# Designing a minibinder against a gamma carbonic anhydrase family protein

The target, a gamma carbonic anhydrase family protein from Bacteroidales: MALIKSVNNQSPTWGERCYFSENATLVGNITMGNDCSVWFGAVLRADVDGITIGSRVNIQDLACIHQTKGSPVVLEDDVSIGHSAVVHAATIRRGALIGMNAVVLDNAEIGENSVIAAGAVVLHGTKVPPNEIWGGIPARRIKAAAPGQSRTFSEHYLEIKDWY

The starting binder, 70 residues long: GHLSDREIAEQFFNRHIEELAMVVEMIADDEASPEEVFMFLIETIGVRQGFTDETAQIMLDMFKEWEKAN

Co-folded model of the target and the binder:
Amino acid sequence: MALIKSVNNQSPTWGERCYFSENATLVGNITMGNDCSVWFGAVLRADVDGITIGSRVNIQDLACIHQTKGSPVVLEDDVSIGHSAVVHAATIRRGALIGMNAVVLDNAEIGENSVIAAGAVVLHGTKVPPNEIWGGIPARRIKAAAPGQSRTFSEHYLEIKDWY
Amino acid sequence: GHLSDREIAEQFFNRHIEELAMVVEMIADDEASPEEVFMFLIETIGVRQGFTDETAQIMLDMFKEWEKAN
């Protein structure tokens, strides 16, 4: 049973068919759509602002999502947040993939279907256009991403959450 | 004690290879082989995870064997 905690009379809410692992943590002002999954040891903490999550979003093992006042986190539909990734005060547009161990910092925006390669650090304020692959420290454009290329991850997690 | 380089490499690789391989496939092309992309990703991750050169090399060797089987 995941830890669900209220802060300042705000409690996480979610839609239908969501999966939360028994050691995930969800705190405060979180709104989540349908068919999402939050995996082992992930922490979503919305105590100083909000976390708004669409549908079919997967937040993998040990991911950490927090925000700065005035800079909420937005994860649009079909977004994948990889193992041990950090998303802090950033906007992740529809279908984007945040690779495992990547860090996305305040006021960054990751465009639709774009991919942040594993381990990359996206510095504050960075605007990643749609359909691009960025990687490295600091993250830089590597190449164009094919439309829908990152959708494979969200589709995979839709399937495997039913194993639990 | 602490885990050996091989133990670290095996634990990390076995937990993450499927998702790493998907990203490798997205990036690899005629100018960057799958092995070169894999090593780039591992080296990038290793900045914060502290992988030694030996740990990274073991993972690369594991990736080469994984490619033969997959």

The site is built from target loops around H83, M100, A118 and I137, strands carrying I133, I142 and K143, and a helical stretch bearing F153 and Y157. The binder faces it with helix 1, helix 2 and the loop between them. All structures and effects on binding described here are computed predictions, not laboratory measurements.

Each step makes one edit to the binder and is compared with the baseline, the best design so far.

## Helix 2 and the connecting loop

What does T44F do in helix 2? Predicted affinity is lower. Threonine sits against target G119, G136 and I137, whereas the phenylalanine variant has no reliable docking arrangement. With two glycines opposite, the binder lies close to the target's backbone, probably too close for a ring.

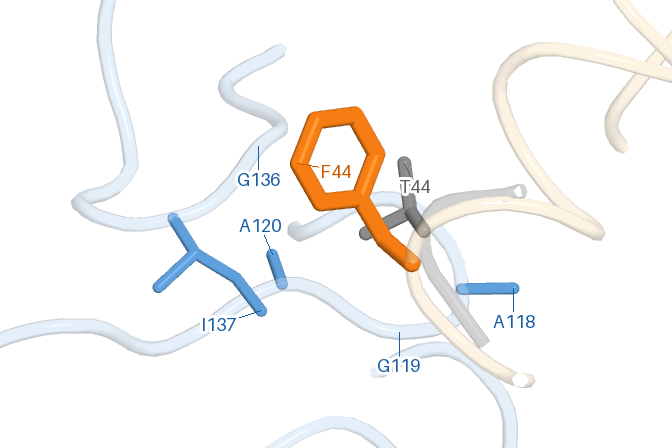
T44F near target G119, G136 and I137, with the old side chain gray, the new one orange and target residues blue. The close-ups each come from a single predicted structure, whose polar contacts are dashed; only those that persist from model to model count as bonds in the text.

How does A28L fare in the loop? It comes out behind in the prediction. Alanine only grazes target K143, and with leucine the binder's placement becomes uncertain. So faint a contact does not explain the loss.

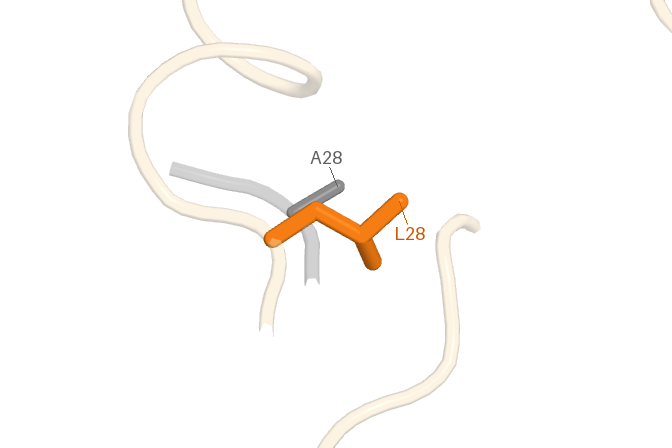
A28L, with no target residue near enough to be drawn.

And next door, D29A? This variant is predicted to bind more weakly. Aspartate forms a salt bridge with target K143, while alanine merely brushes the lysine. Losing that pairing of opposite charges is the likely cost.

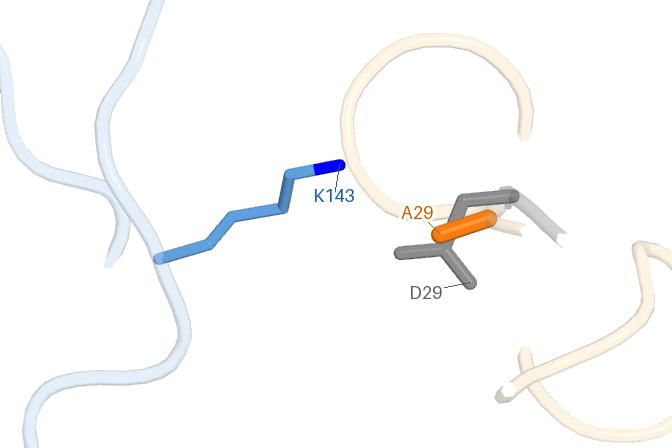
D29A beside target K143.

What follows from Q49E in helix 2? Predicted binding is about the same, so the baseline stays. Glutamine scarcely reaches target N101, and glutamate hydrogen bonds to it. However, binder R48 loses its hydrogen bond to the backbone of target G119, and the two changes may cancel.

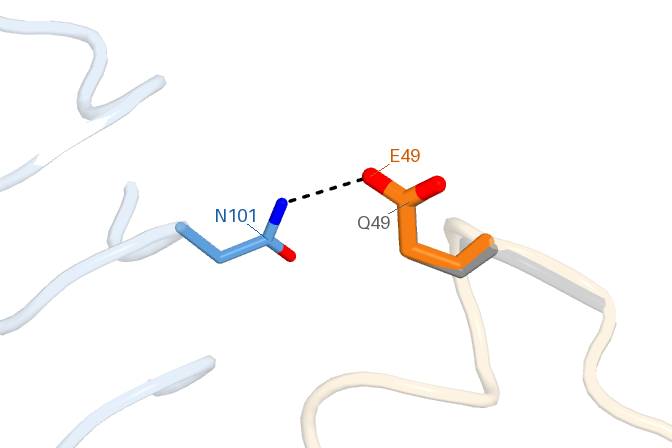
Q49E beside target N101.

What about I45H, a turn earlier? It is predicted to bind far worse. Isoleucine rests on target N101 and A118, but the histidine variant finds no dependable position. A flat, polar ring probably fits poorly here and would need hydrogen bond partners once buried.

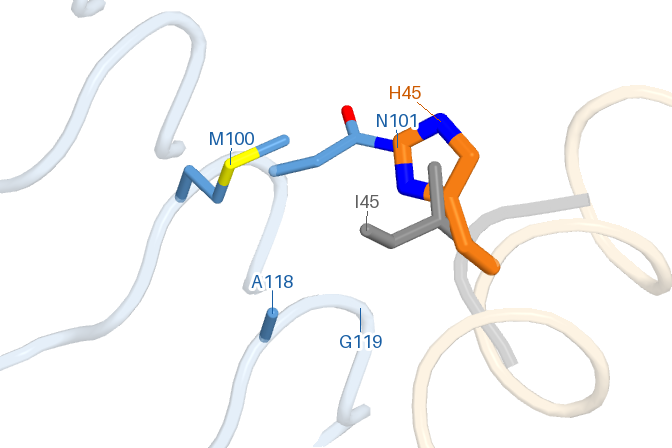
I45H with target M100, N101, A118 and G119.

## Nonpolar side chains on the helices

How does the complex respond to I27W in helix 1? The edit is predicted to destabilize it severely. Isoleucine nestles against target I133 and I142, and its backbone hydrogen bonds to target K143. With tryptophan, no convincing arrangement emerges, which suggests that the large indole overfills the space against these strands.

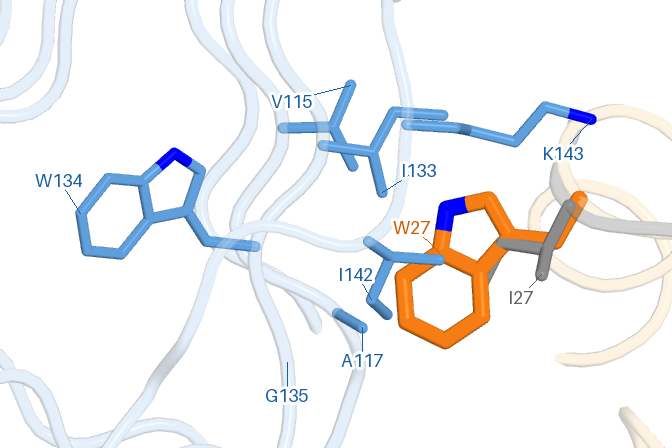
I27W laid onto the earlier design's pose, with target I133, I142 and K143.

What happens with F40G in helix 2? Predicted affinity falls. Phenylalanine only skims target G135, G136 and I142, and glycine keeps no lasting contact. Those light touches may matter less than the helix itself, since glycine makes a backbone flexible and tends to weaken helices.

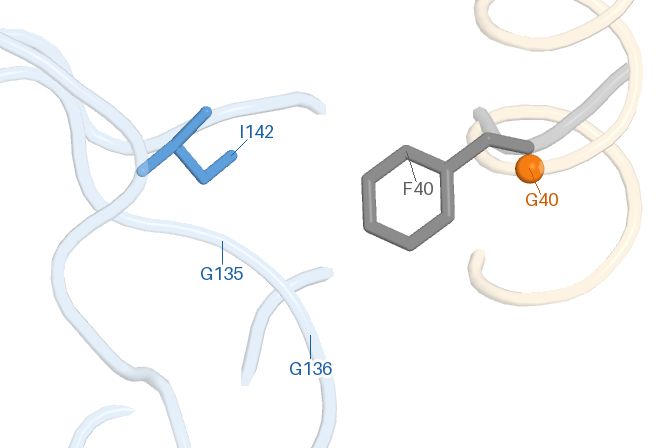
F40G opposite target G135, G136 and I142.

Where does V23M, in helix 1, leave the design? It is predicted to bind more tightly and becomes the baseline. Valine contacts target A117, and methionine extends to target V115 as well. A longer, flexible nonpolar chain plausibly fills this space better, even though binder R48 loses its hydrogen bond to the backbone of target G119.

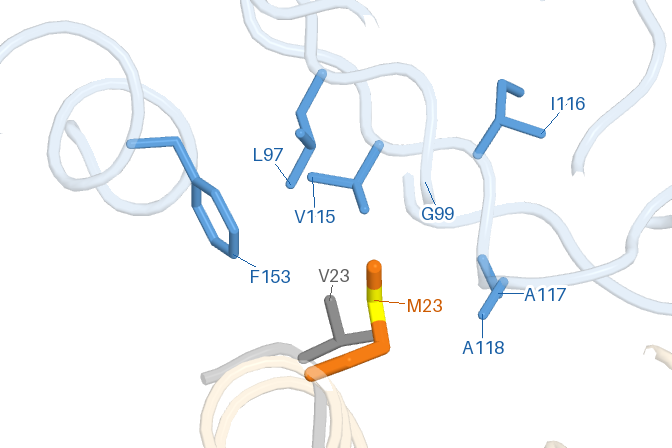
V23M with target V115, A117 and A118.

What is the effect of M62L in helix 3? The prediction hardly moves, and the edit is not kept. Neither side chain stays in contact with the target. Binder M23 shifts from target V115 toward A118, apparently at no net cost.

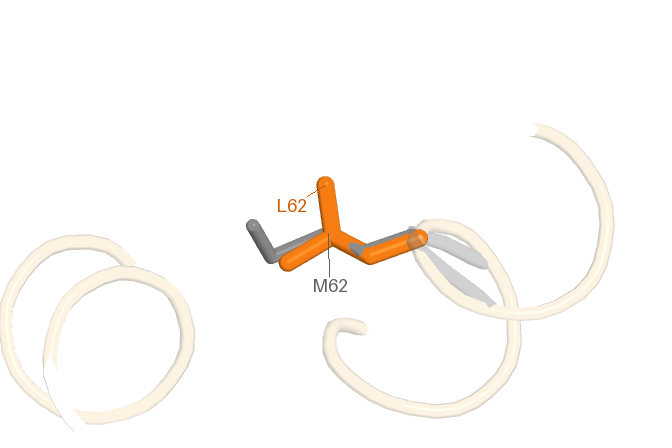
M62L, with no target residue within drawing range.

## Contacts around target H83, K143, N101 and G136

What does E19D change in helix 1? Predicted affinity is essentially level, and glutamate stays. It hydrogen bonds to target H83 and Y157 and lies against H83 and F153. The shorter aspartate keeps the H83 bond and the F153 contact but lets go of Y157, so the bond to the tyrosine appears dispensable.

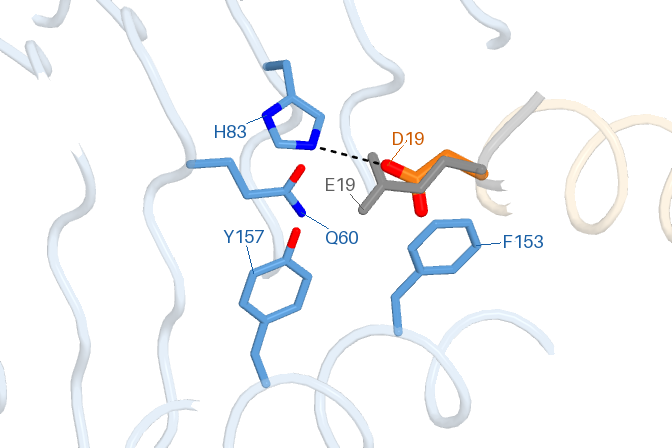
E19D among target H83, F153 and Y157.

Back in the loop, how does D29H compare? It is predicted to bind worse. The salt bridge to target K143 gives way to a glancing touch, and a new hydrogen bond from the backbone of binder M26 to that lysine does not make up for it. Alanine and histidine both lack the negative charge, which points to charge as the feature that matters.

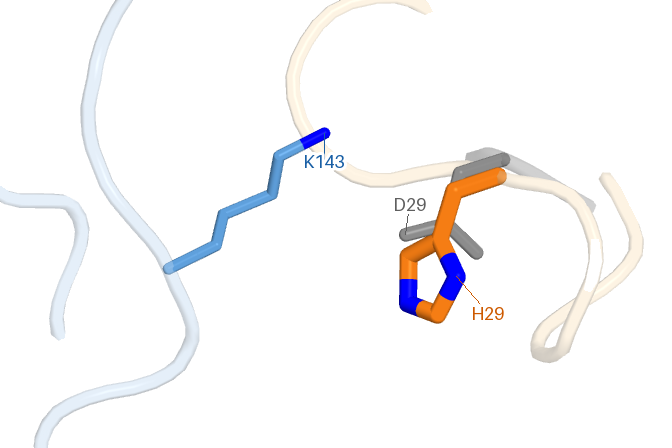
D29H beside target K143.

What comes of R48Q in helix 2? It is predicted to bind about as well, leaving the baseline unchanged. Arginine now hydrogen bonds to the backbone of target S84 and N101 and leans on V103. Glutamine instead bonds to the backbone of target N101 and G119. Donating hydrogen bonds therefore seems more important here than carrying a positive charge.

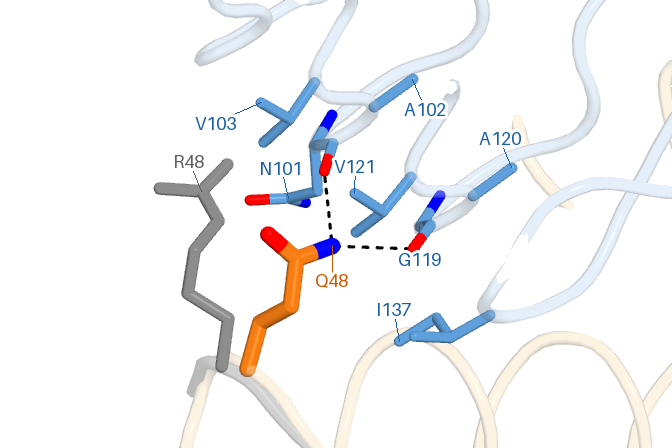
R48Q with target N101, V103 and G119.

Returning to position 40, what does F40N do? It comes out roughly even in the prediction and is not adopted. In this baseline, phenylalanine lies against target G135, G136 and I142, while asparagine makes no persistent contact, and binder M23 trades target V115 for A118. The ring thus looks optional. The earlier loss with glycine may reflect backbone flexibility, although that comparison used a different baseline.

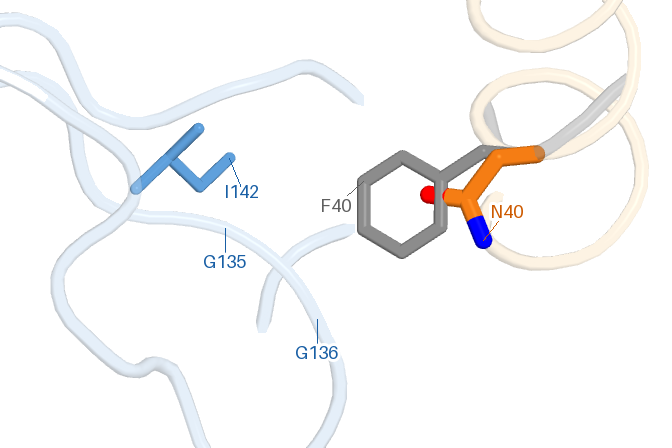
F40N opposite target G135, G136 and I142.

And Q49I, one position past the arginine? It falls behind in the prediction. Both side chains make only marginal contact with target N101, so the contacts offer no clear cause. Since glutamate was tolerated, this edge of the interface may prefer a polar residue.

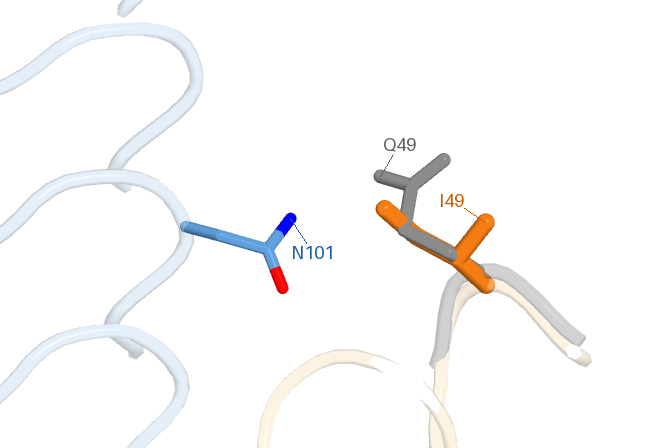
Q49I beside target N101.

## The helices facing target M100 and A117 to G119

What does M23K do in helix 1? Predicted affinity is much lower. Methionine lies on target V115 and A117, and the lysine variant cannot be placed with confidence. The two side chains are similar in length, so the likely problem is burying a positive charge against a nonpolar surface.

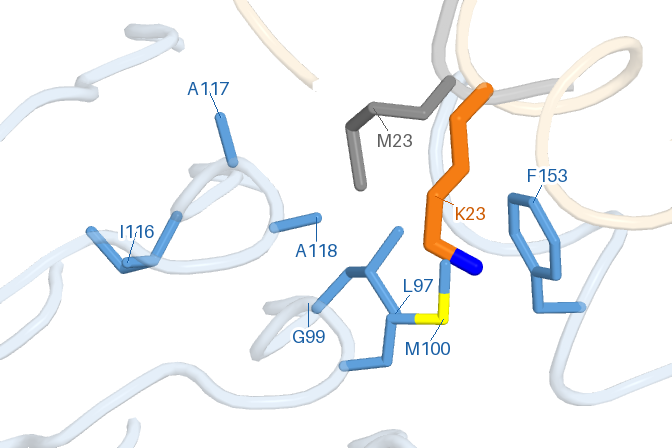
M23K with target L97, M100, A117 and A118.

A turn away, how does L20F fare? The variant is predicted to bind more weakly. Leucine contacts target M100, and phenylalanine adds A118. Binder I45 also reaches target G119, and binder R48 regains its hydrogen bond to that glycine's backbone. These additions do not explain a loss, though the rigid ring may fit less comfortably than leucine.

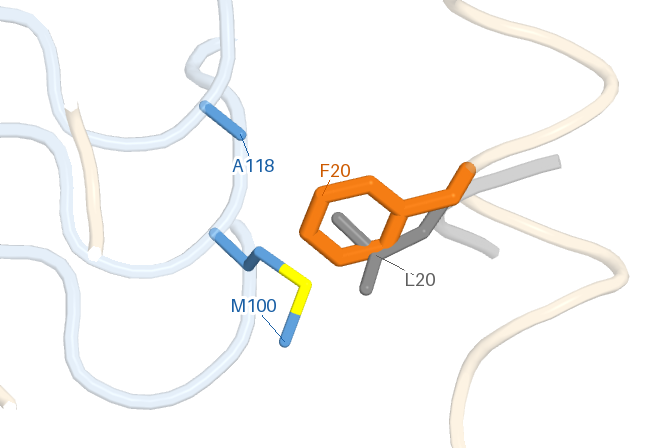
L20F with target M100 and A118.

What about L20Y at the same position? It too is predicted to bind worse than the baseline. Tyrosine likewise spans target M100 and A118. Binder E19 gains contact with target M100, and binder R48 touches target I137 and bonds to the G119 backbone, but binder I45 loses target A118. Both rings fall short of leucine, suggesting that aromatic bulk suits this spot poorly, with or without a hydroxyl.

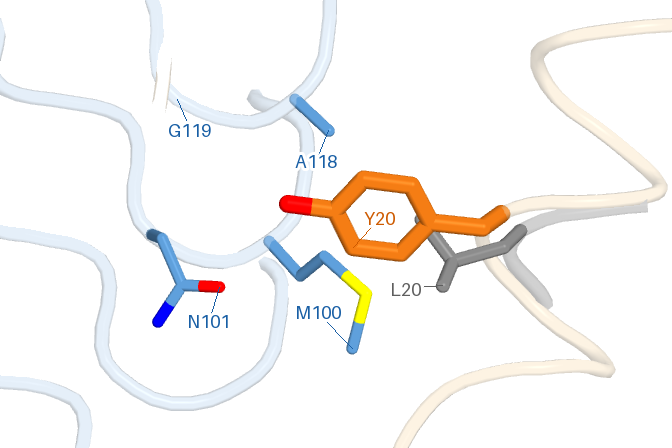
L20Y with target M100, N101, A118 and G119.

How does T44N play out in helix 2? It is predicted to stabilize the complex and becomes the baseline. Asparagine keeps threonine's contacts with target G119 and I137 but gives up G136. The backbone of binder I45 gains a hydrogen bond to target N101, binder M23 moves from target V115 to A118, and binder M26 loses target L97. The benefit may come from helix 2 settling differently, since asparagine shows no hydrogen bond of its own to the target.

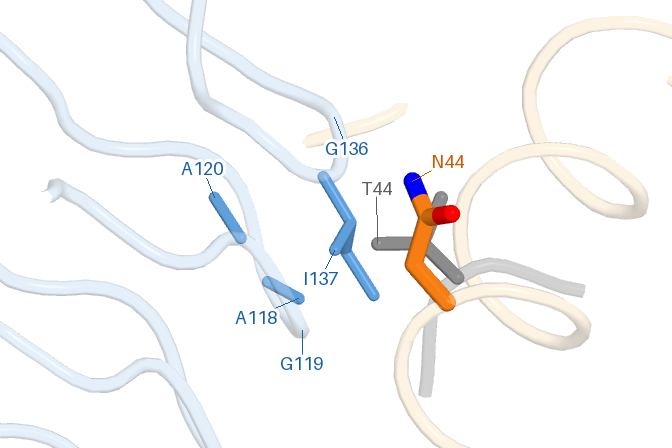
T44N near target G119, G136 and I137.

## What this target wants from a binder

The best design overall carries V23M and T44N, and it is predicted to bind far better than the starting binder.

Its sequence: GHLSDREIAEQFFNRHIEELAMMVEMIADDEASPEEVFMFLIENIGVRQGFTDETAQIMLDMFKEWEKAN

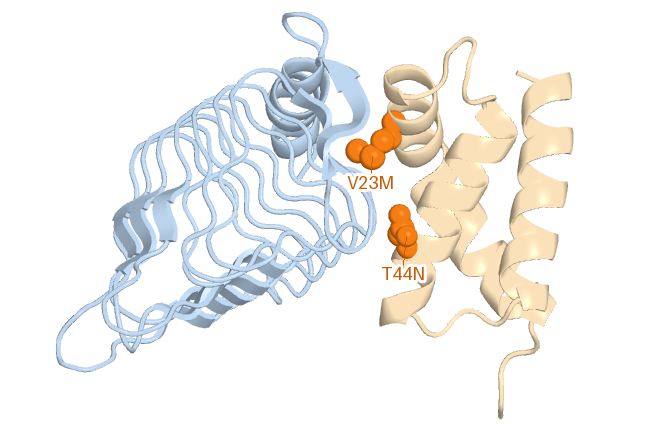
The whole final complex, with the target pale blue, the binder pale orange and side chains that differ from the start as orange spheres.

The predictions favor aliphatic or flexible nonpolar side chains in the middle of the interface: binder L20 on target M100, binder M23 on target A117 and A118, binder I27 on target I133 and I142, and binder I45 on target M100, N101 and A118. Binder H16, M22, M26 and V47 add packing, but no edit tests them.

Among polar residues, the predictions favor a negative charge at binder position 29, facing target K143, and a compact asparagine at position 44, beside target G119 and I137. Binder position 19 accepts either acidic residue next to target H83. Near target N101, binder position 48 takes arginine or glutamine, and position 49 takes glutamine or glutamate. Binder position 40 can do without its ring.

The largest predicted losses come from lysine at binder position 23, tryptophan at 27 and histidine at 45. The predictions also argue against rings at 20 and 44, leucine at 28, a neutral residue at 29, glycine at 40 and isoleucine at 49. On this surface, they favor side chains that match the local shape and charge over ones that simply touch more of the target.